The target was the phosphoenolpyruvate-dependent sugar phosphotransferase system EIIA 2 protein from Fusobacteriaceae.

Target sequence: MINIIDNKSVSKNEILKIMVSNMVENSDLISDKDIFYKEVLERENVGTTGIGMGVAIPHARTEVVKDIVVSVALLKRPVNFDSLDGEKVKIVILVGAPKGESKKYLELLSSLAKIFRDKKIRESILESTTTECLIEAIAEIG

Starting minibinder sequence: SEMIIHVIKSSDYIRHVIIIRMSDEVTERFVRRGDEVNRGIEARESERERRRFRRLGYRLLGLPQ

Predicted structure:
């Protein structure tokens, strides 16, 4: 039992479950939580979405998502995503998309990977101490 | 911001999270910003770094290298 002394430790799958639940509970864009969660895990199991430098972009395109929806989360502690650079993740960008939006979906995923290569953008999010700061950091992207 | 659907304060493991509906307009803004960032980075990058980034992008999209 890894981390049995630290009860605040969390696995990649637990983080993804929490984020899927947040997205489903706070939007009307996902018709089936269990299916979306399963699809996100299946994609992650093909190969890590941890792109490096503390960032992961878990994603799924599935019939239970009505419109493209993105969640950006700052974690309290780094979480292991088996990222290519060996670093744990603190910024998770969960993407859900319908089956009929392939071009838009792929363009968005590519763009997120490009955006989060920018150290200033990552630092702005990591340094956000309030929800308002996070909103401002994200607004600077769009 | 109009793009933000919800702001959720902390759970046990997440400090804060926002949820965004990606309209065509918002997606286009993200795409434009990605291109701007990428151009700035490519002007400073070595060929080795550009190859690494392309491999990460292929992995994210599920494409062969």
């Amino acid at each position: 039992m890894i981390n049995i002394i630290d009860n605040k430790s969390v696995s990649k799958n637990e983080i993804l479950k929490i984020m899927v639940s947040n997205m489903v509970e706070n939007s009307d864009l996902i018709s089936d939580k269990d299916i979306f969660y399963k699809e996100v895990l299946e994609r992650e199991n093909v190969g890590t979405t941890g792109i490096g430098m503390g960032v992961a972009i878990p994603h799924a395109r599935t019939e239970v998502v009505k419109d493209i929806v993105v969640s950006v989360a700052l974690l309290k502690r780094p979480v292991n995503f088996d990222s290519l650079d060996g670093e744990k993740v603190k910024i998770v960008i969960l993407v859900g998309a319908p089956k009929g939006e392939s071009k838009k979906y792929l363009e968005l995923l590519s763009s997120l990977a490009k955006i989060f290569r920018d150290k200033k953008i990552r630092e702005s999010i990591l340094e956000s101490t309030t929800t308002e700061c996070l909103i401002e950091a994200i607004a600077e992207i769009g | 911001s109009e793009m933000i659907i919800h702001v959720i304060k902390s759970s046990d493991y997440i400090r804060h999270v926002i949820i965004i509906r990606m309209s065509d307009e918002v997606t286009e803004r993200f795409v434009r910003r990605g291109d701007e960032v990428n151009r700035g980075i490519e002007a400073r990058e070595s060929e080795r770094e550009r190859r690494r980034f392309r491999r990460l992008g292929y992995r994210l999209l599920g494409l062969p290298q």

All structures and changes in binding described here were predicted by computation, and none was measured.

## Mutant 1: Ile8Gly

Ile8Gly, in a binder loop, ranked better than the starting design and became the template, the best design so far and the basis for the next change. Isoleucine had rested against target Asn22 and Asn26, which glycine only grazed. However, binder Lys9 gained a backbone hydrogen bond to target Asn22, and binder His16 gained hydrogen bonds to the backbone of target Thr129 and Thr130. Glycine's flexibility may have let the binder settle better, outweighing the loss of binder Val7's contact with target Ile135.

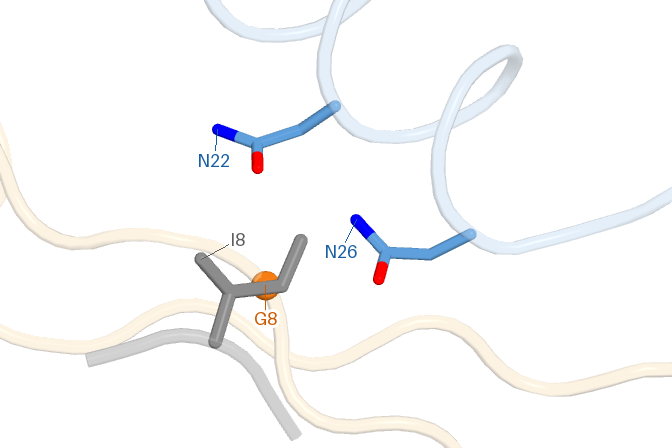
Ile8Gly is shown with the old side chain in gray, the new residue in orange, and target Asn22 and Asn26 in blue. The close-ups each come from a single predicted structure, whose polar contacts are dashed; the text goes by what most predictions agree on, which may be fewer bonds.

## Mutant 2: Gly40Arg

Predicted binding improved with Gly40Arg, in the binder's first helix. Glycine had made no lasting contact with the target, whereas arginine formed a salt bridge with target Asp118. Binder Tyr13 also picked up a contact with target Ile15. The pairing of opposite charges was the likeliest source of the gain, and Arg40 joined Gly8 in the template.

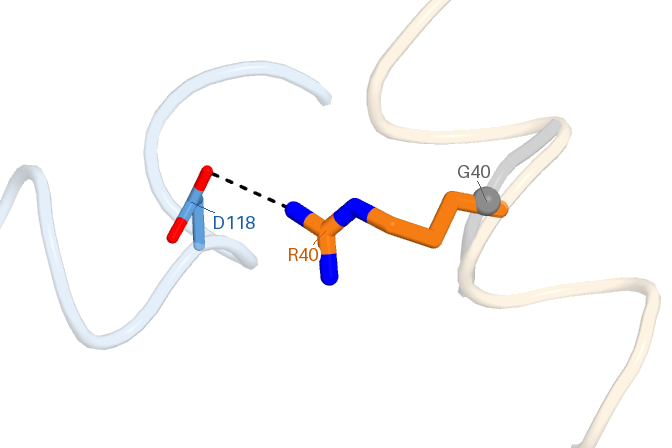
Gly40Arg is shown beside target Asp118.

## Mutant 3: Met22Val

Met22Val, in the loop after the binder's second strand, left predicted binding unchanged and was not kept. Like methionine, valine lay against target Ile68, Val70 and Leu108 and shared a backbone hydrogen bond with Ile68. A shorter nonpolar side chain seemed sufficient for this hydrophobic patch.

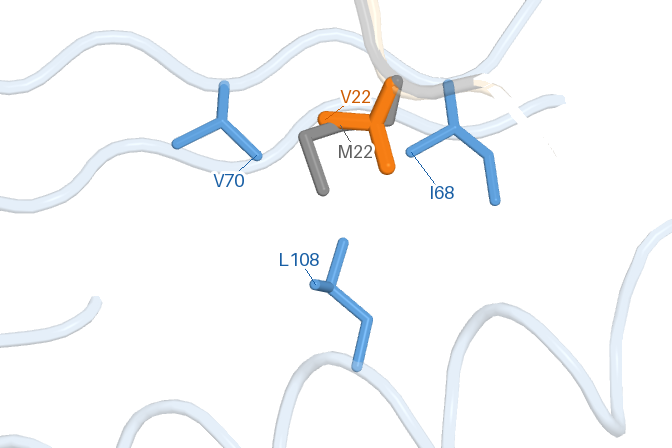
Met22Val is shown with target Ile68, Val70 and Leu108.

## Mutant 4: Tyr13Val

The loop mutant Tyr13Val ranked about level with the template, which kept its tyrosine. That residue touched target Val10, Ile15 and Ile18. Valine lost Ile18 but preserved the other contacts and the backbone hydrogen bond with target Lys76, suggesting that the aromatic ring was dispensable.

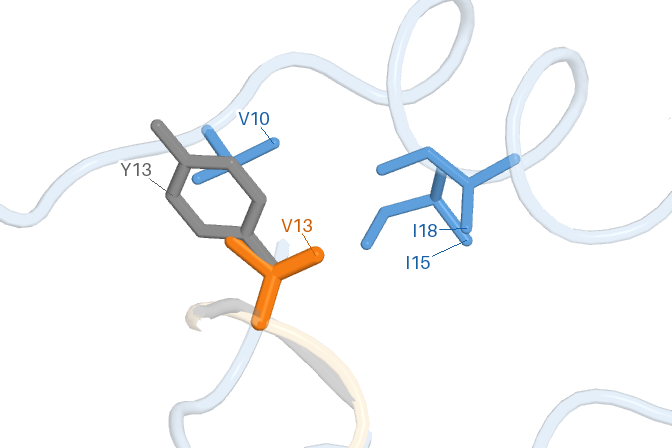
Tyr13Val appears alongside target Val10, Ile15 and Ile18.

## Mutant 5: Phe53Arg

With Phe53Arg, in the binder's second helix, predicted binding was weaker, and the change was dropped. The phenylalanine ring had lain against target Ala113, Lys114 and Arg117. Arginine retained only the contact with Arg117 and brought a like charge close to it. Lysine and arginine have hydrocarbon stems that can support a ring even though their tips are positive, so lost packing and repulsion probably both contributed.

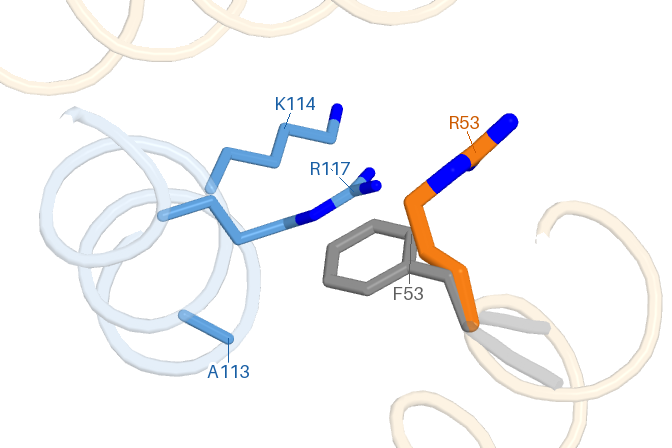
Phe53Arg is shown with target Ala113, Lys114 and Arg117.

## Mutant 6: Val17Ile

Val17Ile, in the binder's second strand, made no appreciable difference to the ranking. Valine touched target Ala73, and the larger isoleucine also reached target Met19 and Asn22. Touching more of the target did not by itself make a better design, and the template kept Val17.

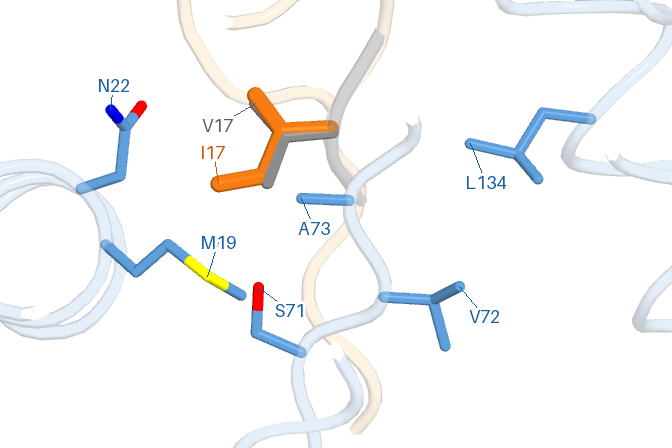
Val17Ile is shown among target residues including Met19, Asn22 and Ala73.

## Mutant 7: Tyr13Leu

Predicted binding was unchanged by Tyr13Leu, which was set aside. Leucine kept the loop's backbone hydrogen bond with target Lys76 and its contact with target Ile15, but traded target Val10 and Ile18 for Glu14. Elsewhere, binder Leu60 lost its hydrogen bond to target Arg43 and its packing against target His59. Taken with Tyr13Val, this suggested that position 13 accepted hydrophobic side chains of quite different shapes.

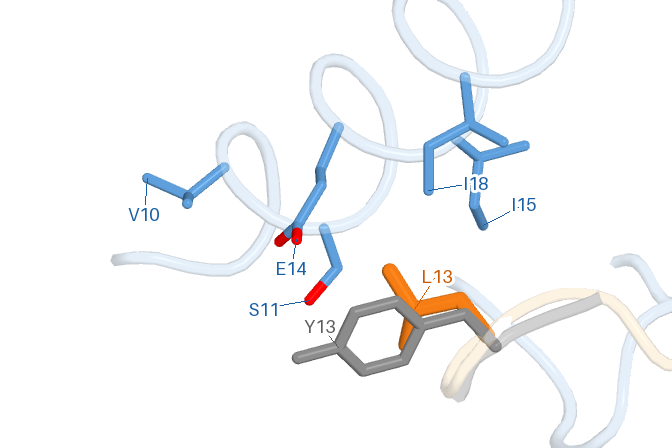
Tyr13Leu is shown near target Val10, Glu14, Ile15 and Ile18.

## Mutant 8: Leu60Asn

Leu60Asn, in the second helix, ranked lower than the template and was discarded. Leucine had nestled among target Thr49, Ile57, His59 and Leu109. Asparagine gave up these contacts, instead touching target Thr48 and hydrogen bonding to the backbone of target Gly50. Nearby, binder Leu61 gained target Ile51 and Ile57, while binder Phe53 lost target Ala113 and Lys114. A polar amide was apparently a poor substitute in this largely nonpolar site and may have shifted the helix.

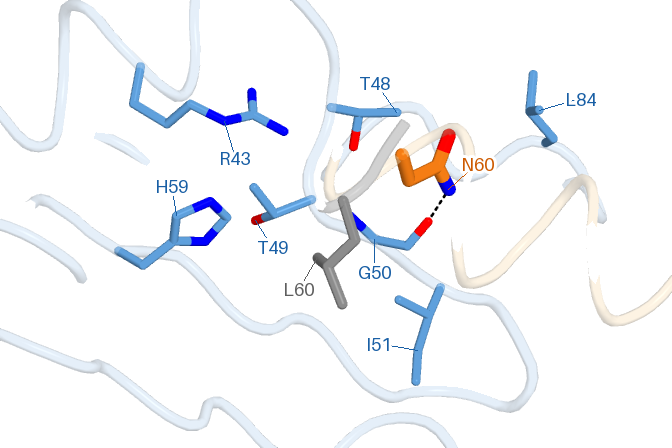
Leu60Asn is shown among target residues including Thr48, Thr49, Gly50 and His59.

## Mutant 9: Arg15Ser

By the model, the second-strand mutant Arg15Ser was about as likely to bind as the template, which stayed as it was. Serine no longer touched target Lys76, and binder His16 lost interactions with target Ser128 and Thr130. The contact and backbone hydrogen bond with target Leu74 survived, so the main chain may have mattered more here than the long, charged side chain.

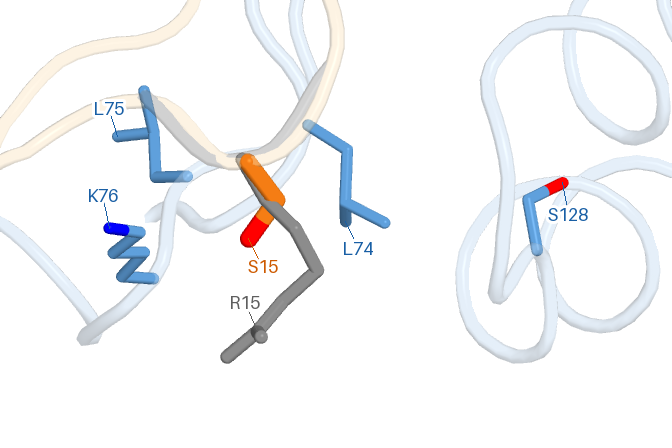
Arg15Ser appears with target Leu74, Leu75, Lys76 and Ser128.

## Mutant 10: Ile18Ser

Ile18Ser, also in the second strand, reduced predicted binding and was not carried forward. Isoleucine had pressed against Leu134, Ile135 and Ile138 on a target helix. Serine kept the backbone pairing with target Val72 but lost those hydrophobic contacts and a backbone hydrogen bond to target Ser71. The small polar side chain probably left the patch poorly covered. New contacts from binder Met3 to target Ala139 and from binder Ile20 to target Ile138 did not compensate.

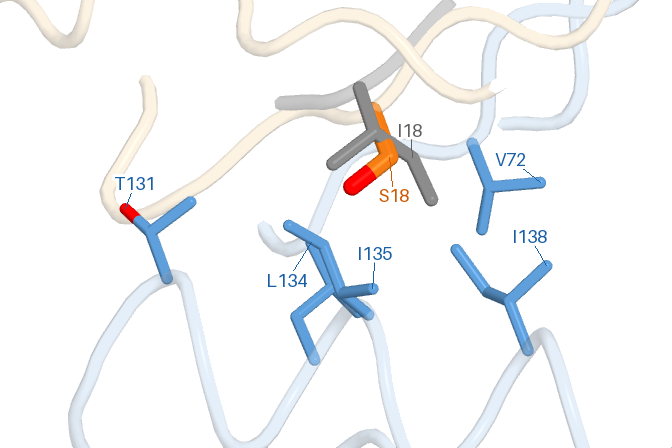
Ile18Ser is shown with target Val72, Leu134, Ile135 and Ile138.

## Mutant 11: Arg21Tyr

The ranking held steady with Arg21Tyr, at the end of the second strand. Arginine touched target Leu29 and formed a salt bridge with target Asp67. Tyrosine touched both residues and hydrogen bonded to Asp67, while binder His16 lost a hydrogen bond to the backbone of target Thr131. One polar interaction with the aspartate seemed able to replace another, and the template retained Arg21.

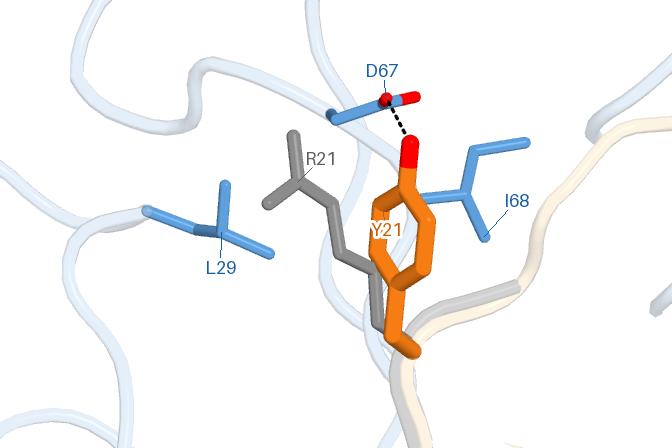
Arg21Tyr is shown beside target Leu29, Asp67 and Ile68.

## Mutant 12: Asp12Asn

The loop change Asp12Asn ranked neither higher nor lower and was left out. Aspartate had only brushed target Lys76 and Arg77, and asparagine only brushed Lys76. Binder Tyr13 also lost its contact with target Ile15. Despite its positive neighbours, the negative charge was probably too loosely engaged to contribute much.

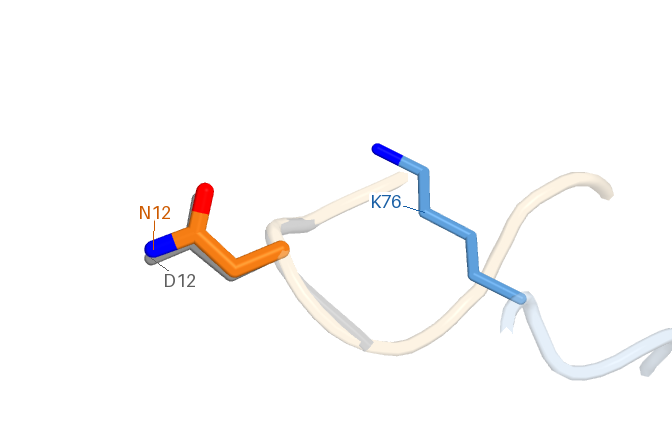
Asp12Asn is shown near target Lys76.

## Mutant 13: Val7Thr

Val7Thr, in the binder's first strand, had no clear effect on predicted binding and was not adopted. Both residues lay against target Thr131. Threonine has nearly the shape of valine, with a hydroxyl in place of a methyl group, which may explain why it served equally well.

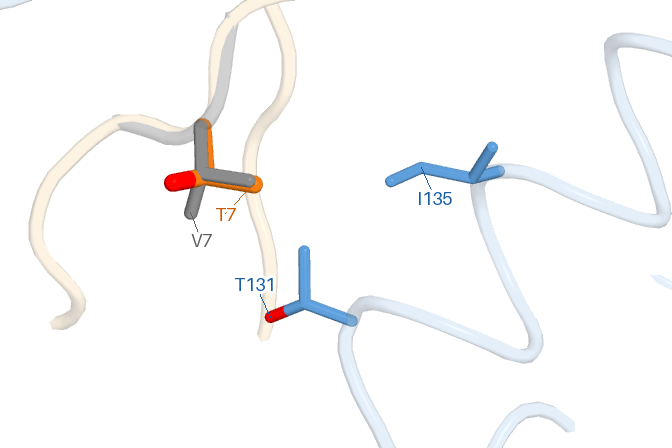
Val7Thr appears with target Thr131 and Ile135.

## Mutant 14: Gly57Leu

Gly57Leu, in the second helix, ranked higher and became the template, together with Gly8 and Arg40. Glycine had no persistent target contact, and leucine only skimmed target Ser110, Ala113 and Lys114, so the contacts did not readily explain the gain. Leucine favors helical structure much more than glycine does, and it may have steadied the helix carrying binder Phe53 and Leu60.

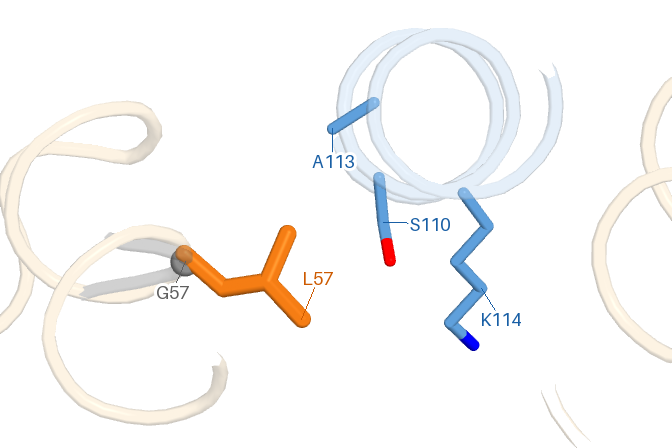
Gly57Leu is shown with target Ser110, Ala113 and Lys114.

## Mutant 15: Gly34Leu

Predicted binding was far weaker with Gly34Leu, in the first helix, so the template kept Gly34. Glycine had made only glancing contact with target Ser111, Lys114 and Ile115. Leucine pressed against target Ser111, Leu112, Ile115 and Ile141, and distant contacts shifted too, with binder His16 losing target Ser128 and Leu134. Glycine probably allowed the binder and target helices to approach closely, leaving too little room for leucine without disturbing the wider fit.

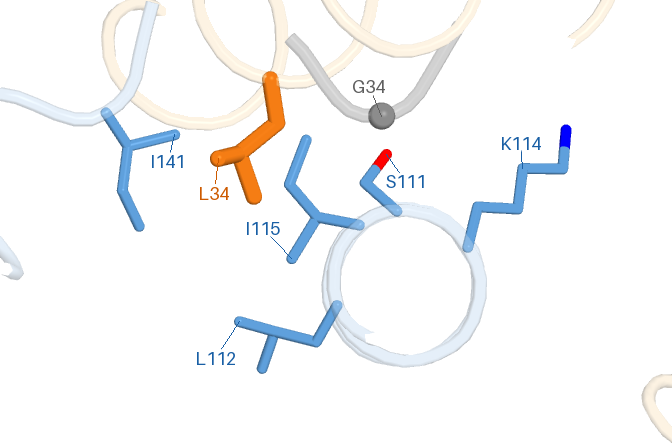
Gly34Leu is shown with target Ser111, Leu112, Lys114, Ile115 and Ile141.

## Mutant 16: Ile20Val

Ile20Val, in the second strand, ranked on a par with the template and was not retained. Either residue engaged the target through a backbone hydrogen bond with Val70. Binder Met3 and Ile14 gained contacts with target Ala139 and Ala73, respectively. Both isoleucine and valine suit a strand, so the pairing presumably had little to lose.

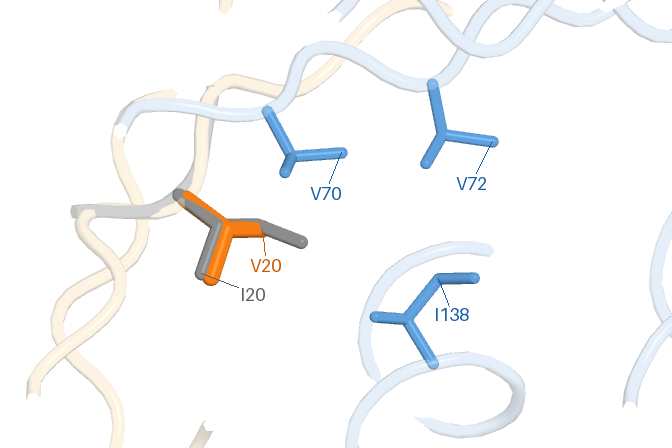
Ile20Val appears beside target Val70, Val72 and Ile138.

## Mutant 17: Val17Thr

Val17Thr left predicted binding much as it was, and valine stayed in the second strand. Threonine kept the contact with target Ala73 and added hydrogen bonds to target Ser71 and the backbone of target Val72. Among other shifts, binder His16 lost its contact with target Leu134, and binder Ile19 lost target Asn26. These losses, or the cost of stripping water from a hydroxyl, may have cancelled the new bonds.

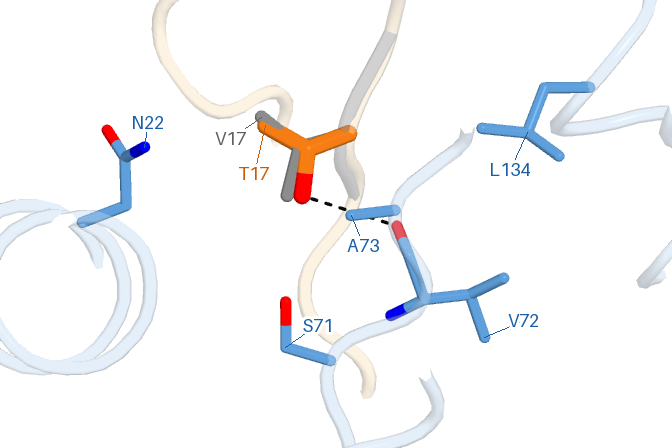
Val17Thr is shown among target residues including Ser71, Val72 and Ala73.

## Mutant 18: Leu61Val

The second-helix mutant Leu61Val was no more or less likely to bind, by the model, and did not replace the template. Valine reached target Leu106 and Leu109 just as leucine had. This hydrophobic contact appeared to tolerate a smaller side chain.

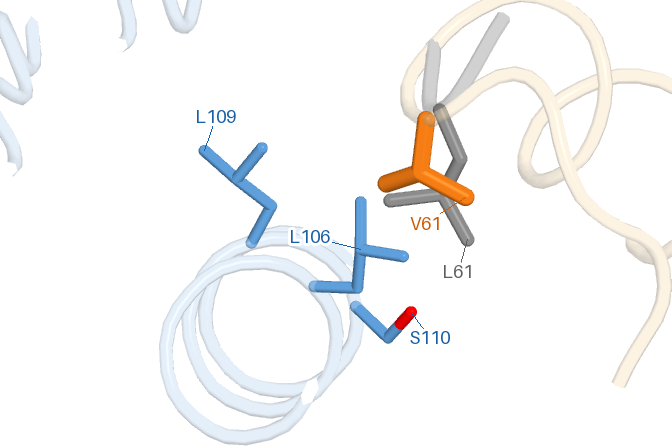
Leu61Val is shown with target Leu106, Leu109 and Ser110.

## Mutant 19: Leu56Ile

Leu56Ile, in the same helix, ranked about the same as the template and was not kept. Both isomers touched target Ile51, and binder Leu60 gained a contact with target Leu109. The position of the side chain's branch seemed to matter little.

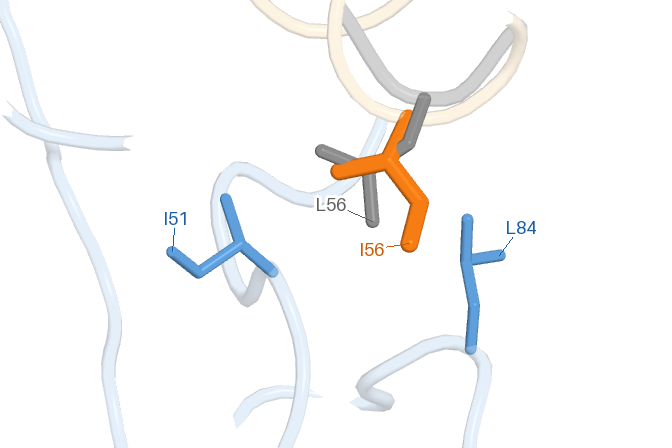
Leu56Ile is shown near target Ile51 and Leu84.

## The final design

The best design combined Ile8Gly, Gly40Arg and Gly57Leu. It ranked far better than the start, and its interface was predicted with confidence.

Final sequence: SEMIIHVGKSSDYIRHVIIIRMSDEVTERFVRRGDEVNRRIEARESERERRRFRRLLYRLLGLPQ

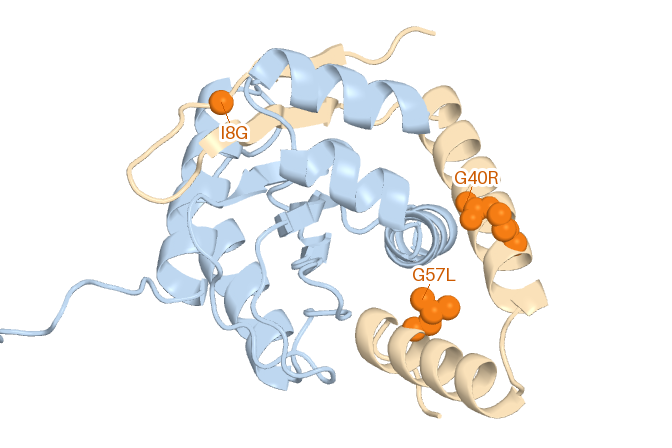
The whole final complex is shown with the target in pale blue, the binder in pale orange, and the side chains that differ from the start as orange spheres.

## What this target wanted from a binder

The predictions favored a binder whose second strand paired with the target backbone at Val70, Val72 and Leu74, supported by well-placed hydrophobic side chains. Binder Ile18 covered target Leu134, Ile135 and Ile138. Binder Phe53 lay across target Ala113, Lys114 and Arg117, and binder Leu60 sat among target Thr49, Ile51, Ile57 and His59. The polar or charged replacement tried at each of these positions weakened predicted binding.

They also favored arginine at binder position 40, opposite target Asp118, along with glycine in the loop at position 8 and leucine in the helix at position 57. Binder positions 7, 12, 13, 15, 17, 20, 21, 22, 56 and 61 accepted the changes tried without clear gain or loss, although many of those changes were conservative.

By the model, the things to avoid were polar side chains at binder positions 18 and 60, a positive charge at position 53 beside target Arg117, and above all bulk at position 34, where glycine seemed to let the helices lie close together.